# Reading a minibinder interface, edit by edit

The target was a thioredoxin-like fold domain-containing protein from Pogseptimavirus VspSw1, and the starting design was a 90-residue minibinder.

Target sequence: MKIYLFSSNGCYPCEKAQDVVSKILKENPLIDIIKVTRPDPLFASYGVVMVPTLLIDPGDKPGAALVGVSNITKVEVEGLLRDFGFLQ

Starting design: GFEFELKSEEDIEKLADEIVDWFKKNKPKASSLGRLPYSPDPKKKARYKFIKLQLLYRVAELAAKGASEEEIRRKVKKAASEALKELKAA

Folding the sequences together gives this model.
Amino acid sequence: MKIYLFSSNGCYPCEKAQDVVSKILKENPLIDIIKVTRPDPLFASYGVVMVPTLLIDPGDKPGAALVGVSNITKVEVEGLLRDFGFLQ
Amino acid sequence: GFEFELKSEEDIEKLADEIVDWFKKNKPKASSLGRLPYSPDPKKKARYKFIKLQLLYRVAELAAKGASEEEIRRKVKKAASEALKELKAA
């Protein structure tokens, strides 16, 4: 059960996505979202090409990803977290 | 679906062209490509499908910004080549 924000240095869209994630984490301190910055072997492990990408890996169950800053909004991320049971 | 393994750099270039050609024919909305399924079992086939969907999103994103077909093909081939290099390095 892992939640990642895939990012890169010098990426303004990634900074905007991090701002969204940071606000959600402040409001929900029990949620852990791991920032992964290129280069990192987790990119290849998950097949992530585009940044920013928010990815939920629930383990042995189907997961999901939000690809691109226009999809990594507070509403979209909270909806996804709720769908996977991380928020009520 | 395009369920095949990436075997070489030539295959990646063909993949990029196939994605662009598919996009030209189908013209999917970028909003329908932003939330992608992720398989919890990251077998090579599932990772390649996820890579293909991300590249399709890239095509849609560039098209929405008004990029020419030539620029779209060039940037998508570069992204696909970089993805292959990362898979080989892991």

All structures here were predicted, and every verdict on binding came from a computed interface rather than a measurement.

The binder laid its first strand alongside a target strand, with backbone hydrogen bonds from binder G34, L36 and Y38 to target V67, A65 and G63, respectively. Binder R35 formed a salt bridge with target D83. The binder's second helix covered the target's G47–M50 loop, where binder F50 and I51 supplied nonpolar contact and Q54 hydrogen-bonded to the loop's backbone. From the third helix, binder E86 paired with target R38, and binder L87 rested on target A44.

Each variant was built on, and compared with, the best design so far, called the baseline. Edits always refer to binder residues.

## 1. E86D

E86D was predicted to improve binding. In the binder's third helix, the aspartate kept the glutamate's salt bridge to target R38 and added contact with target F43. The shorter acid probably fitted this spot more snugly while offering the same charge. The variant became the baseline.

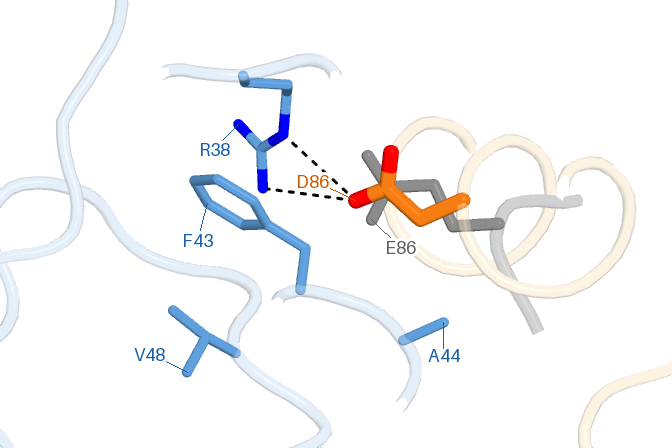
E86D near target R38, F43 and A44, with the old side chain gray, the new one orange and target residues blue. Each close-up shows one of several predicted models, with close polar atoms joined by dashes; the text follows the consensus of the predictions, so the two can differ.

## 2. P40Q + I51W + R58I

With P40Q + I51W + R58I, computed binding went down. In the loop after the binder's strand, Q40 exchanged proline's contact with target K61 for a hydrogen bond to target D57. In the second helix, W51 still met target G47 and V49, and I58 still met target M50.

Elsewhere, binder R47 and L87 lost their hold on target A44, and binder F50 left target V48. The bulky tryptophan may have shifted the helix, but no edit was tested alone. The baseline stayed.

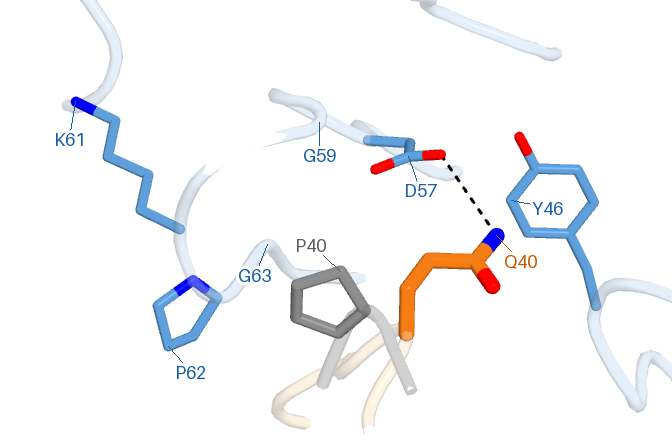
P40Q beside target D57, G59, K61 and P62.

## 3. Y38S + P40Q + Q54Y

Y38S + P40Q + Q54Y was expected to be a much weaker binder, and its position on the target could not be reliably modelled. In the baseline, binder Y38 had covered target Y46, L55, G63 and A64, while binder P40 touched target K61. Serine offers little nonpolar surface, and tyrosine could hardly reproduce the hydrogen bonds from binder Q54 to the target's loop. Either loss might have mattered. The variant was dropped.

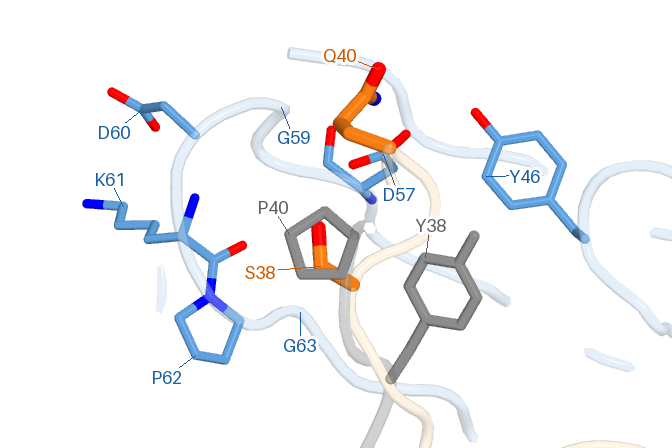
Y38S and P40Q, laid onto the earlier design's pose, near target Y46, D57, K61 and G63.

## 4. Y57R + L87Q

Computed binding went up with Y57R + L87Q. In the second helix, binder Y57 had lain against target V67 and G68 and hydrogen-bonded to S70 and N71. Arginine kept a bond to target S70 and added one to the backbone of V67, plausibly helped by its long, flexible reach.

Binder Q87 only grazed target A44, where leucine had made fuller contact. Binder Y38 also gained contact with target D57, and binder R47 with target Y46. Both edits were carried forward, their separate effects unknown.

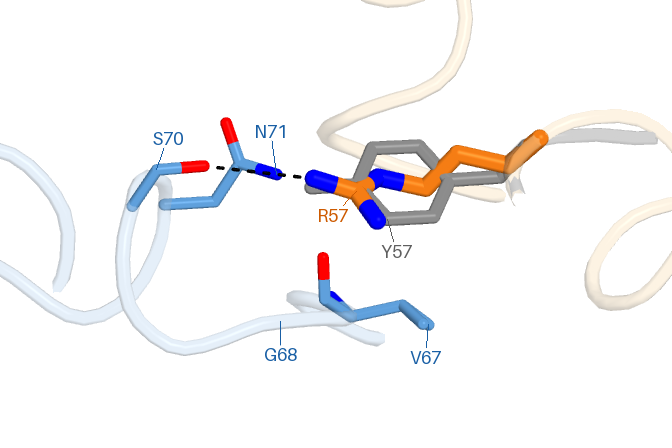
Y57R among target V67, G68, S70 and N71.

## 5. L55S

The single edit L55S was predicted to impair binding severely, leaving no trustworthy placement for the binder. Binder L55, in the second helix, had only brushed target V49, so lost contact hardly explained the result. The leucine may have supported the binder's own fold, which a small polar serine would do poorly. Leucine was retained.

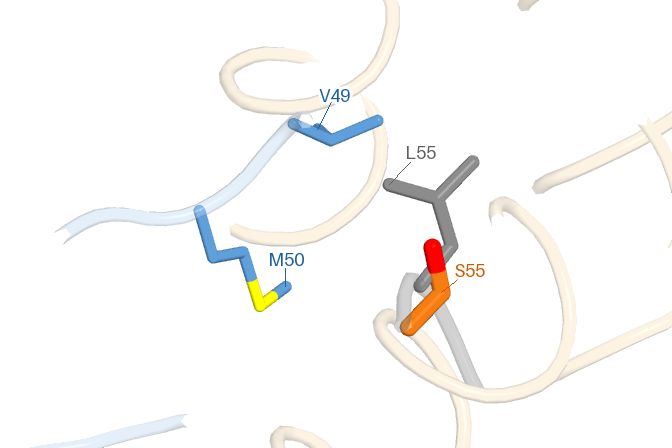
L55S near target V49 and M50.

## 6. A64E

A64E left computed binding about the same. Neither alanine nor glutamate at this second-helix position touched the target consistently, so the new charge apparently had no partner there. The edit was not kept.

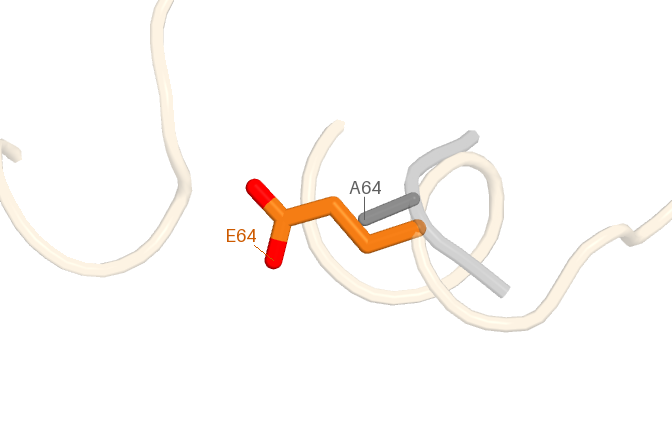
A64E, with no target residue close enough to be drawn.

## 7. Y38V + K44P + I51M

Y38V + K44P + I51M was expected to be a much stronger binder. Binder V38 kept the backbone bond to target G63 and the contacts with target L55 and A64, while trading target Y46 and D57 for A65. Valine's branched side chain favors strands and may have seated this one better. Binder P42 now reached target Y46.

Binder position 44 stayed off the interface, though proline can stabilize the start of a helix. Binder M51 kept contact with target V49 but lost G47. The gain belonged to the edits as a set, and all entered the baseline.

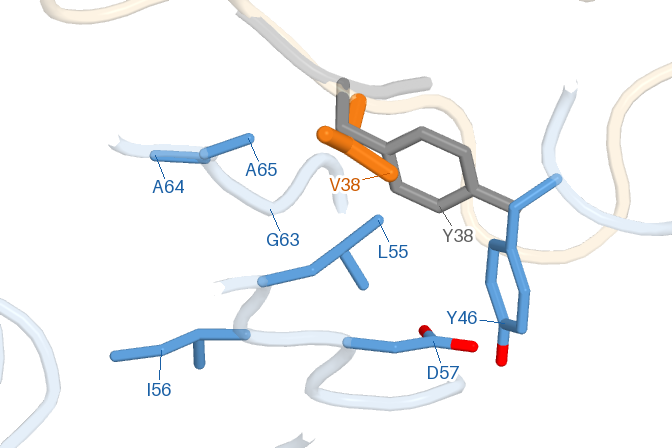
Y38V against target Y46, L55, G63, A64 and A65.

## 8. R35F

Computed binding fell sharply with R35F. On the binder's strand, phenylalanine preserved arginine's contacts with target L66 and L80 and added A64, but the salt bridge to target D83 vanished. Extra nonpolar contact seemingly could not replace that charge pair. Arginine suits such a site because its stem can lie on leucines while its tip meets an acid, and it stayed in the baseline.

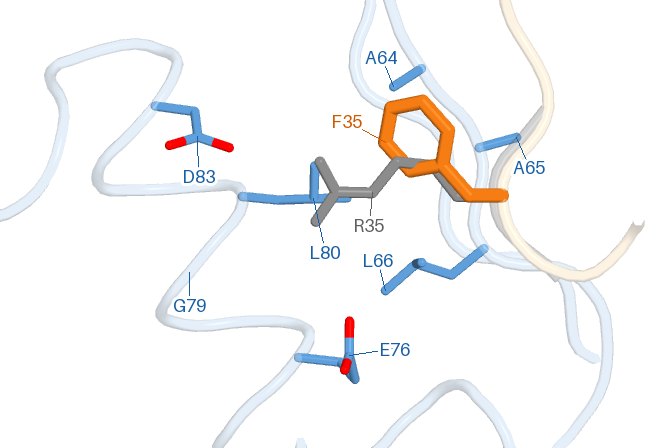
R35F near target A64, L66, L80 and D83.

## 9. K65E

K65E was predicted to make little difference to binding. It reversed a charge in the binder's second helix, but neither residue had a lasting contact with the target, which probably explained the indifference. The baseline was unchanged.

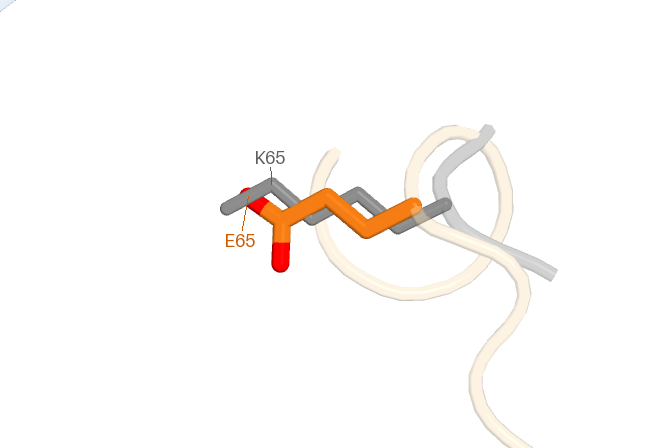
K65E, with no target residue within drawing range.

## 10. F50L + Q54N + A83V

F50L + Q54N + A83V was predicted to impair binding greatly. Binder F50 had spanned target G47, V48, L55 and A65, whereas leucine merely skimmed target Y46 and G47. Binder N54, shorter than glutamine, kept the hydrogen bond to the backbone of target M50 but lost those to G47 and V49.

In the third helix, binder V83 made fuller contact with target V49. That apparently could not offset the shortening of two central side chains, and the variant was set aside.

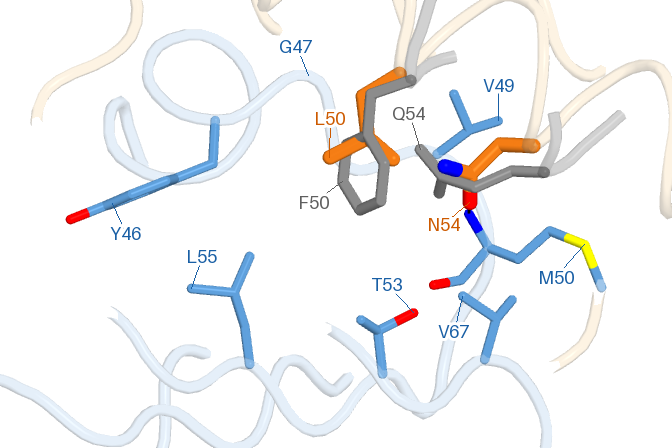
Q54N and F50L near target G47, V49, M50 and L55.

## 11. P40W + R57Q + D86R

For P40W + R57Q + D86R, computed binding went far down. Binder W40 stayed on target K61 and hydrogen-bonded to the backbone of G59. Binder Q57 bonded to target N71 in place of V67 and S70. Binder R86 replaced a salt bridge with a positive charge close to target R38, a likely source of repulsion.

The strand pairing also loosened, as binder G34 lost its bond to target V67. New hydrogen bonds from binder S32 and R35 did not rescue the variant, and none of its edits was kept.

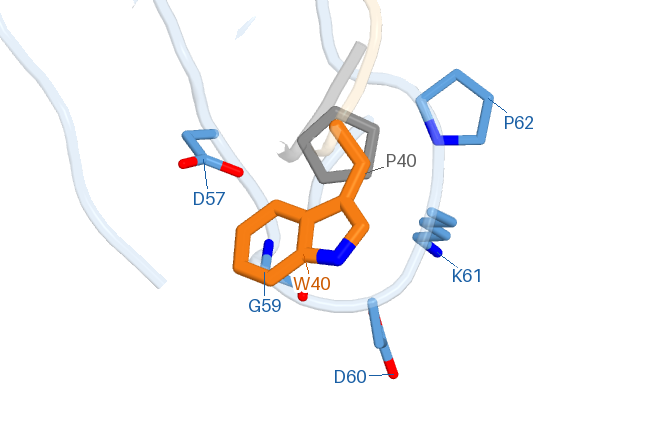
P40W beside target G59, K61 and P62.

## 12. R47F + Q54W + D86W

R47F + Q54W + D86W was expected to be a far weaker binder, and the modelling found no dependable arrangement of the complex. Aromatic rings replaced binder R47, which had lain against target S45 and Y46, binder Q54, which had bonded to the target's loop, and binder D86, the partner of target R38. Crowding and lost polar bonds were both plausible causes. The baseline stood.

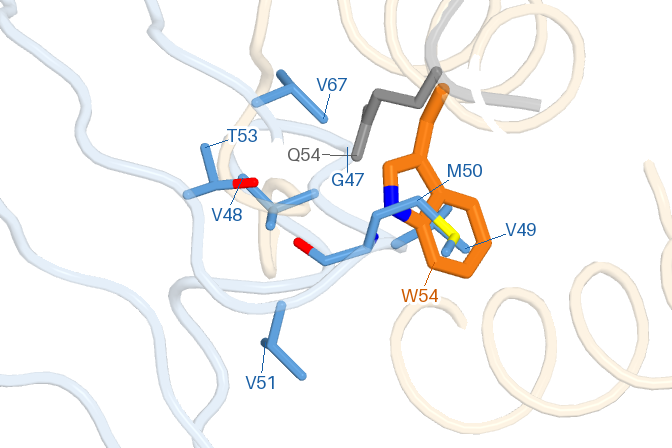
Q54W, laid onto the earlier design's pose, near target G47, V48, V49 and M50.

## 13. F4M + L15M + Q87L

F4M + L15M + Q87L was predicted to improve binding. Binder positions 4 and 15, in the opening loop and first helix, lay off the interface, so any effect was presumably indirect. Restoring binder L87 renewed the nonpolar contact with target A44.

Binder M51 also gained contact with target G47, binder L55 with target V49, and binder D86 with target R38. All three edits were adopted. The result hinted, without proof, that variant 4 had owed its gain to Y57R.

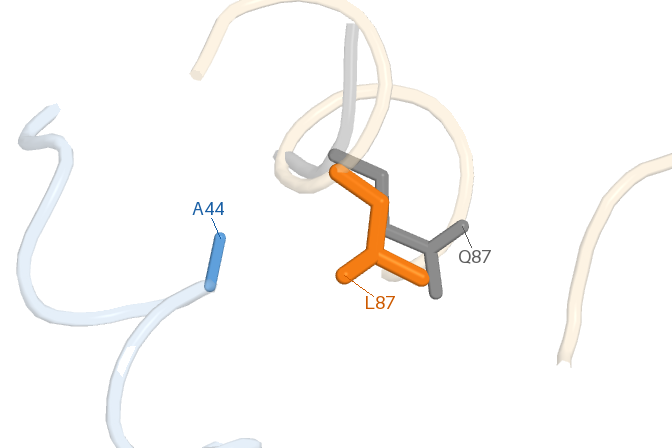
Q87L next to target A44.

## 14. F23Y + K29T + E82Q

Computed binding held roughly level with F23Y + K29T + E82Q. Binder positions 23 and 29, in the first helix and following loop, did not engage the target. In the third helix, binder Q82 still touched target R38 but lost glutamate's salt bridge, perhaps tolerably because binder D86 also paired with that arginine. The edits were not adopted.

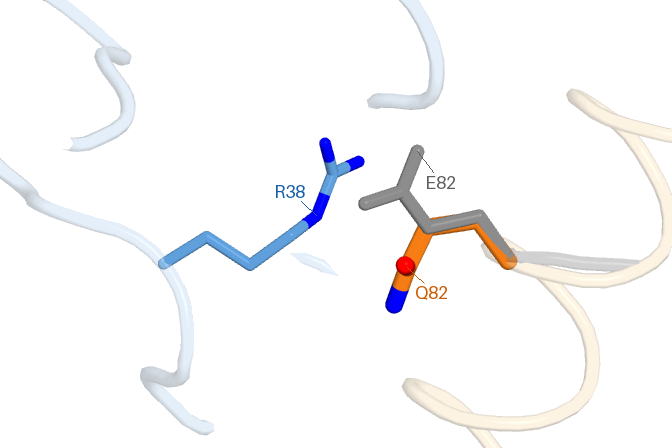
E82Q next to target R38.

## 15. S31A + R58Y

S31A + R58Y was expected to bind about as well as the baseline. Binder loop position 31 had no regular target partner. In the second helix, binder Y58 lay on target M50 as arginine had, suggesting that a ring or an aliphatic stem could serve there. The baseline remained.

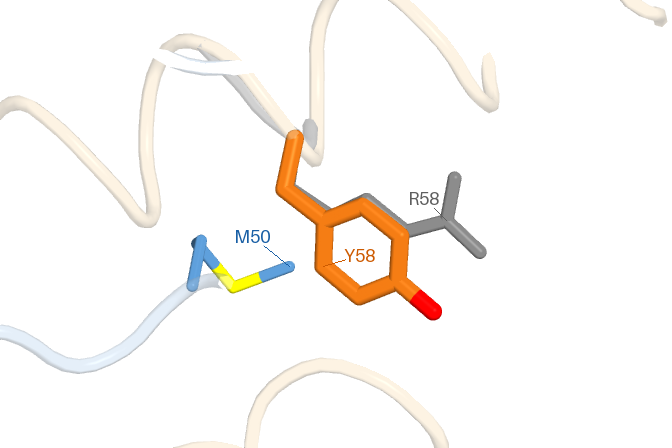
R58Y against target M50.

## 16. P40E + R47A + D86H

P40E + R47A + D86H sent computed binding steeply down. Binder E40 touched target P62 instead of G59 and K61. Binder A47 still met target Y46 but lacked arginine's hydrogen bond to the backbone of A44. Binder H86 lost both the salt bridge to target R38 and the contact with F43.

Binder V38, P42 and F50 also lost contacts, though K43 and F50 gained others. The missing polar links offered a likely explanation, and the variant was discarded.

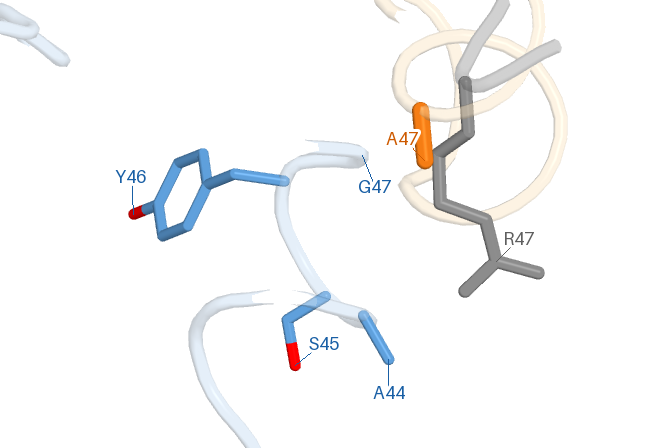
R47A near target A44, S45, Y46 and G47.

## 17. R58Y + E82Q

No clear change in binding was predicted for R58Y + E82Q. Binder Y58 again lay on target M50, and binder Q82 again touched target R38 without a salt bridge. Even the loss of the backbone bond from binder G34 to target V67 had no evident cost. Neither edit was carried forward.

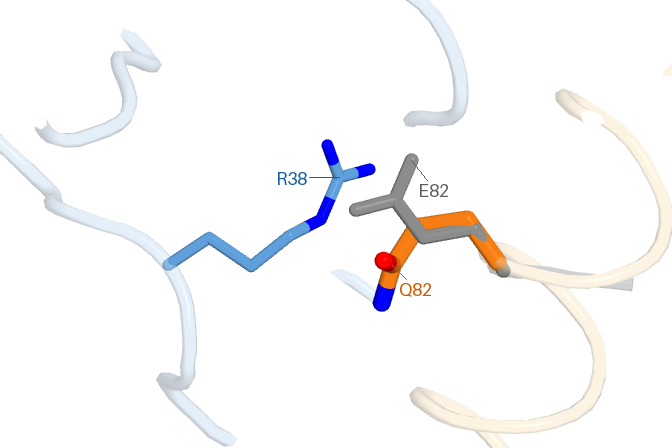
E82Q beside target R38.

## 18. R57Y + E82Q + D86E

R57Y + E82Q + D86E was predicted to impair binding heavily. Binder Y57 rested on target M50, V67 and G68 but lacked arginine's hydrogen bonds. Binder E86 kept the salt bridge to target R38 but lost F43, and binder Q82 hardly reached that arginine.

Because E82Q had been tolerated in variants 14 and 17, suspicion fell mainly on the two reversions to starting residues. The baseline was kept.

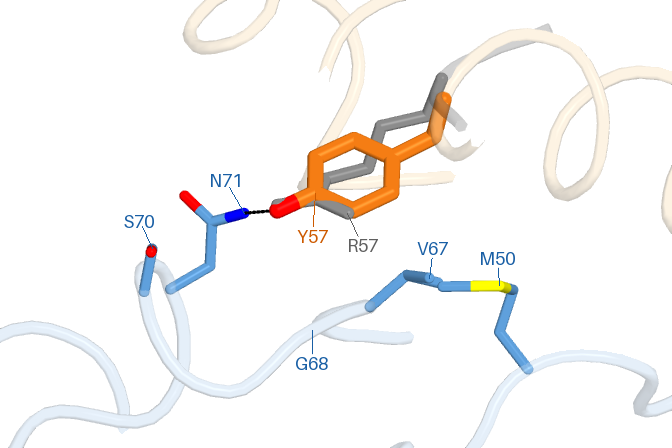
R57Y among target M50, V67, G68 and S70.

## 19. L36F + P37L + P42R

With L36F + P37L + P42R, computed binding dropped a long way. On the strand, binder F36 kept leucine's backbone bond to target A65 and its contact with V67, while binder L37 only grazed target G63, as proline had. In the loop, binder R42 stayed on target Y46 and added a hydrogen bond to S45.

Binder R35 lost target L80, and binder F50 exchanged target L55 for V67. These shifts explained so large a drop poorly, though removing two prolines may have loosened the binder. The variant was not kept.

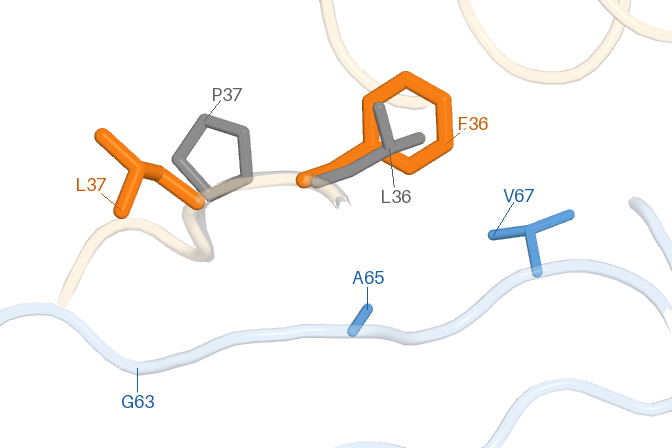
L36F and P37L along target G63, A65 and V67.

## The best design and what the target wants

Variant 13 was the best overall, with a confidently modelled interface and far stronger predicted binding than the start. It carried F4M + L15M + Y38V + K44P + I51M + Y57R + E86D.

Final design: GFEMELKSEEDIEKMADEIVDWFKKNKPKASSLGRLPVSPDPKPKARYKFMKLQLLRRVAELAAKGASEEEIRRKVKKAASEALKDLKAA

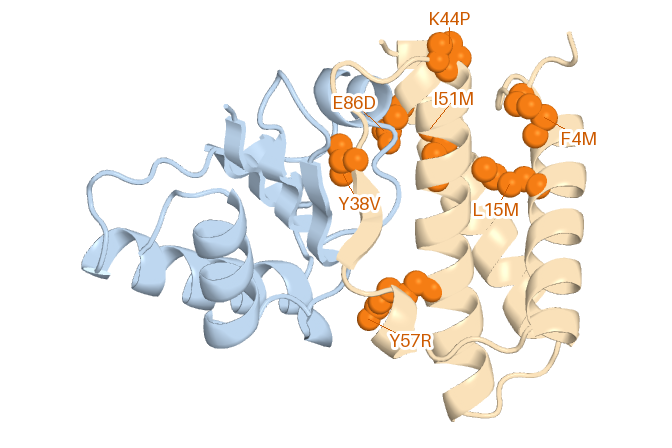
The final complex, with the target pale blue, the binder pale orange and side chains that differ from the start as orange spheres.

The predictions favored a binder strand paired with target G63–V67, carrying arginine at binder position 35 for target D83 and nonpolar residues at 36 and 38. Over the target's G47–M50 loop, they favored the large ring of binder F50 and the backbone-bonding amide of Q54, with M51 and L55 nearby. Binder R47 and R57 bonded to the target backbone on either side. In the third helix, a short acid at binder position 86 suited target R38 and F43, and leucine at 87 suited target A44. Only the preferences at binder positions 35, 55 and 86 rested on single edits; the rest came from combined changes.

Binder positions 64 and 65 tolerated glutamate, and tyrosine at 58 and glutamine at 82 cost little. The predictions argued against removing the charge at binder position 35 or placing serine at 55. Less directly, they also disfavored shrinking binder F50, resizing Q54, giving up the acid at 86, and replacing the prolines at 37, 40 and 42.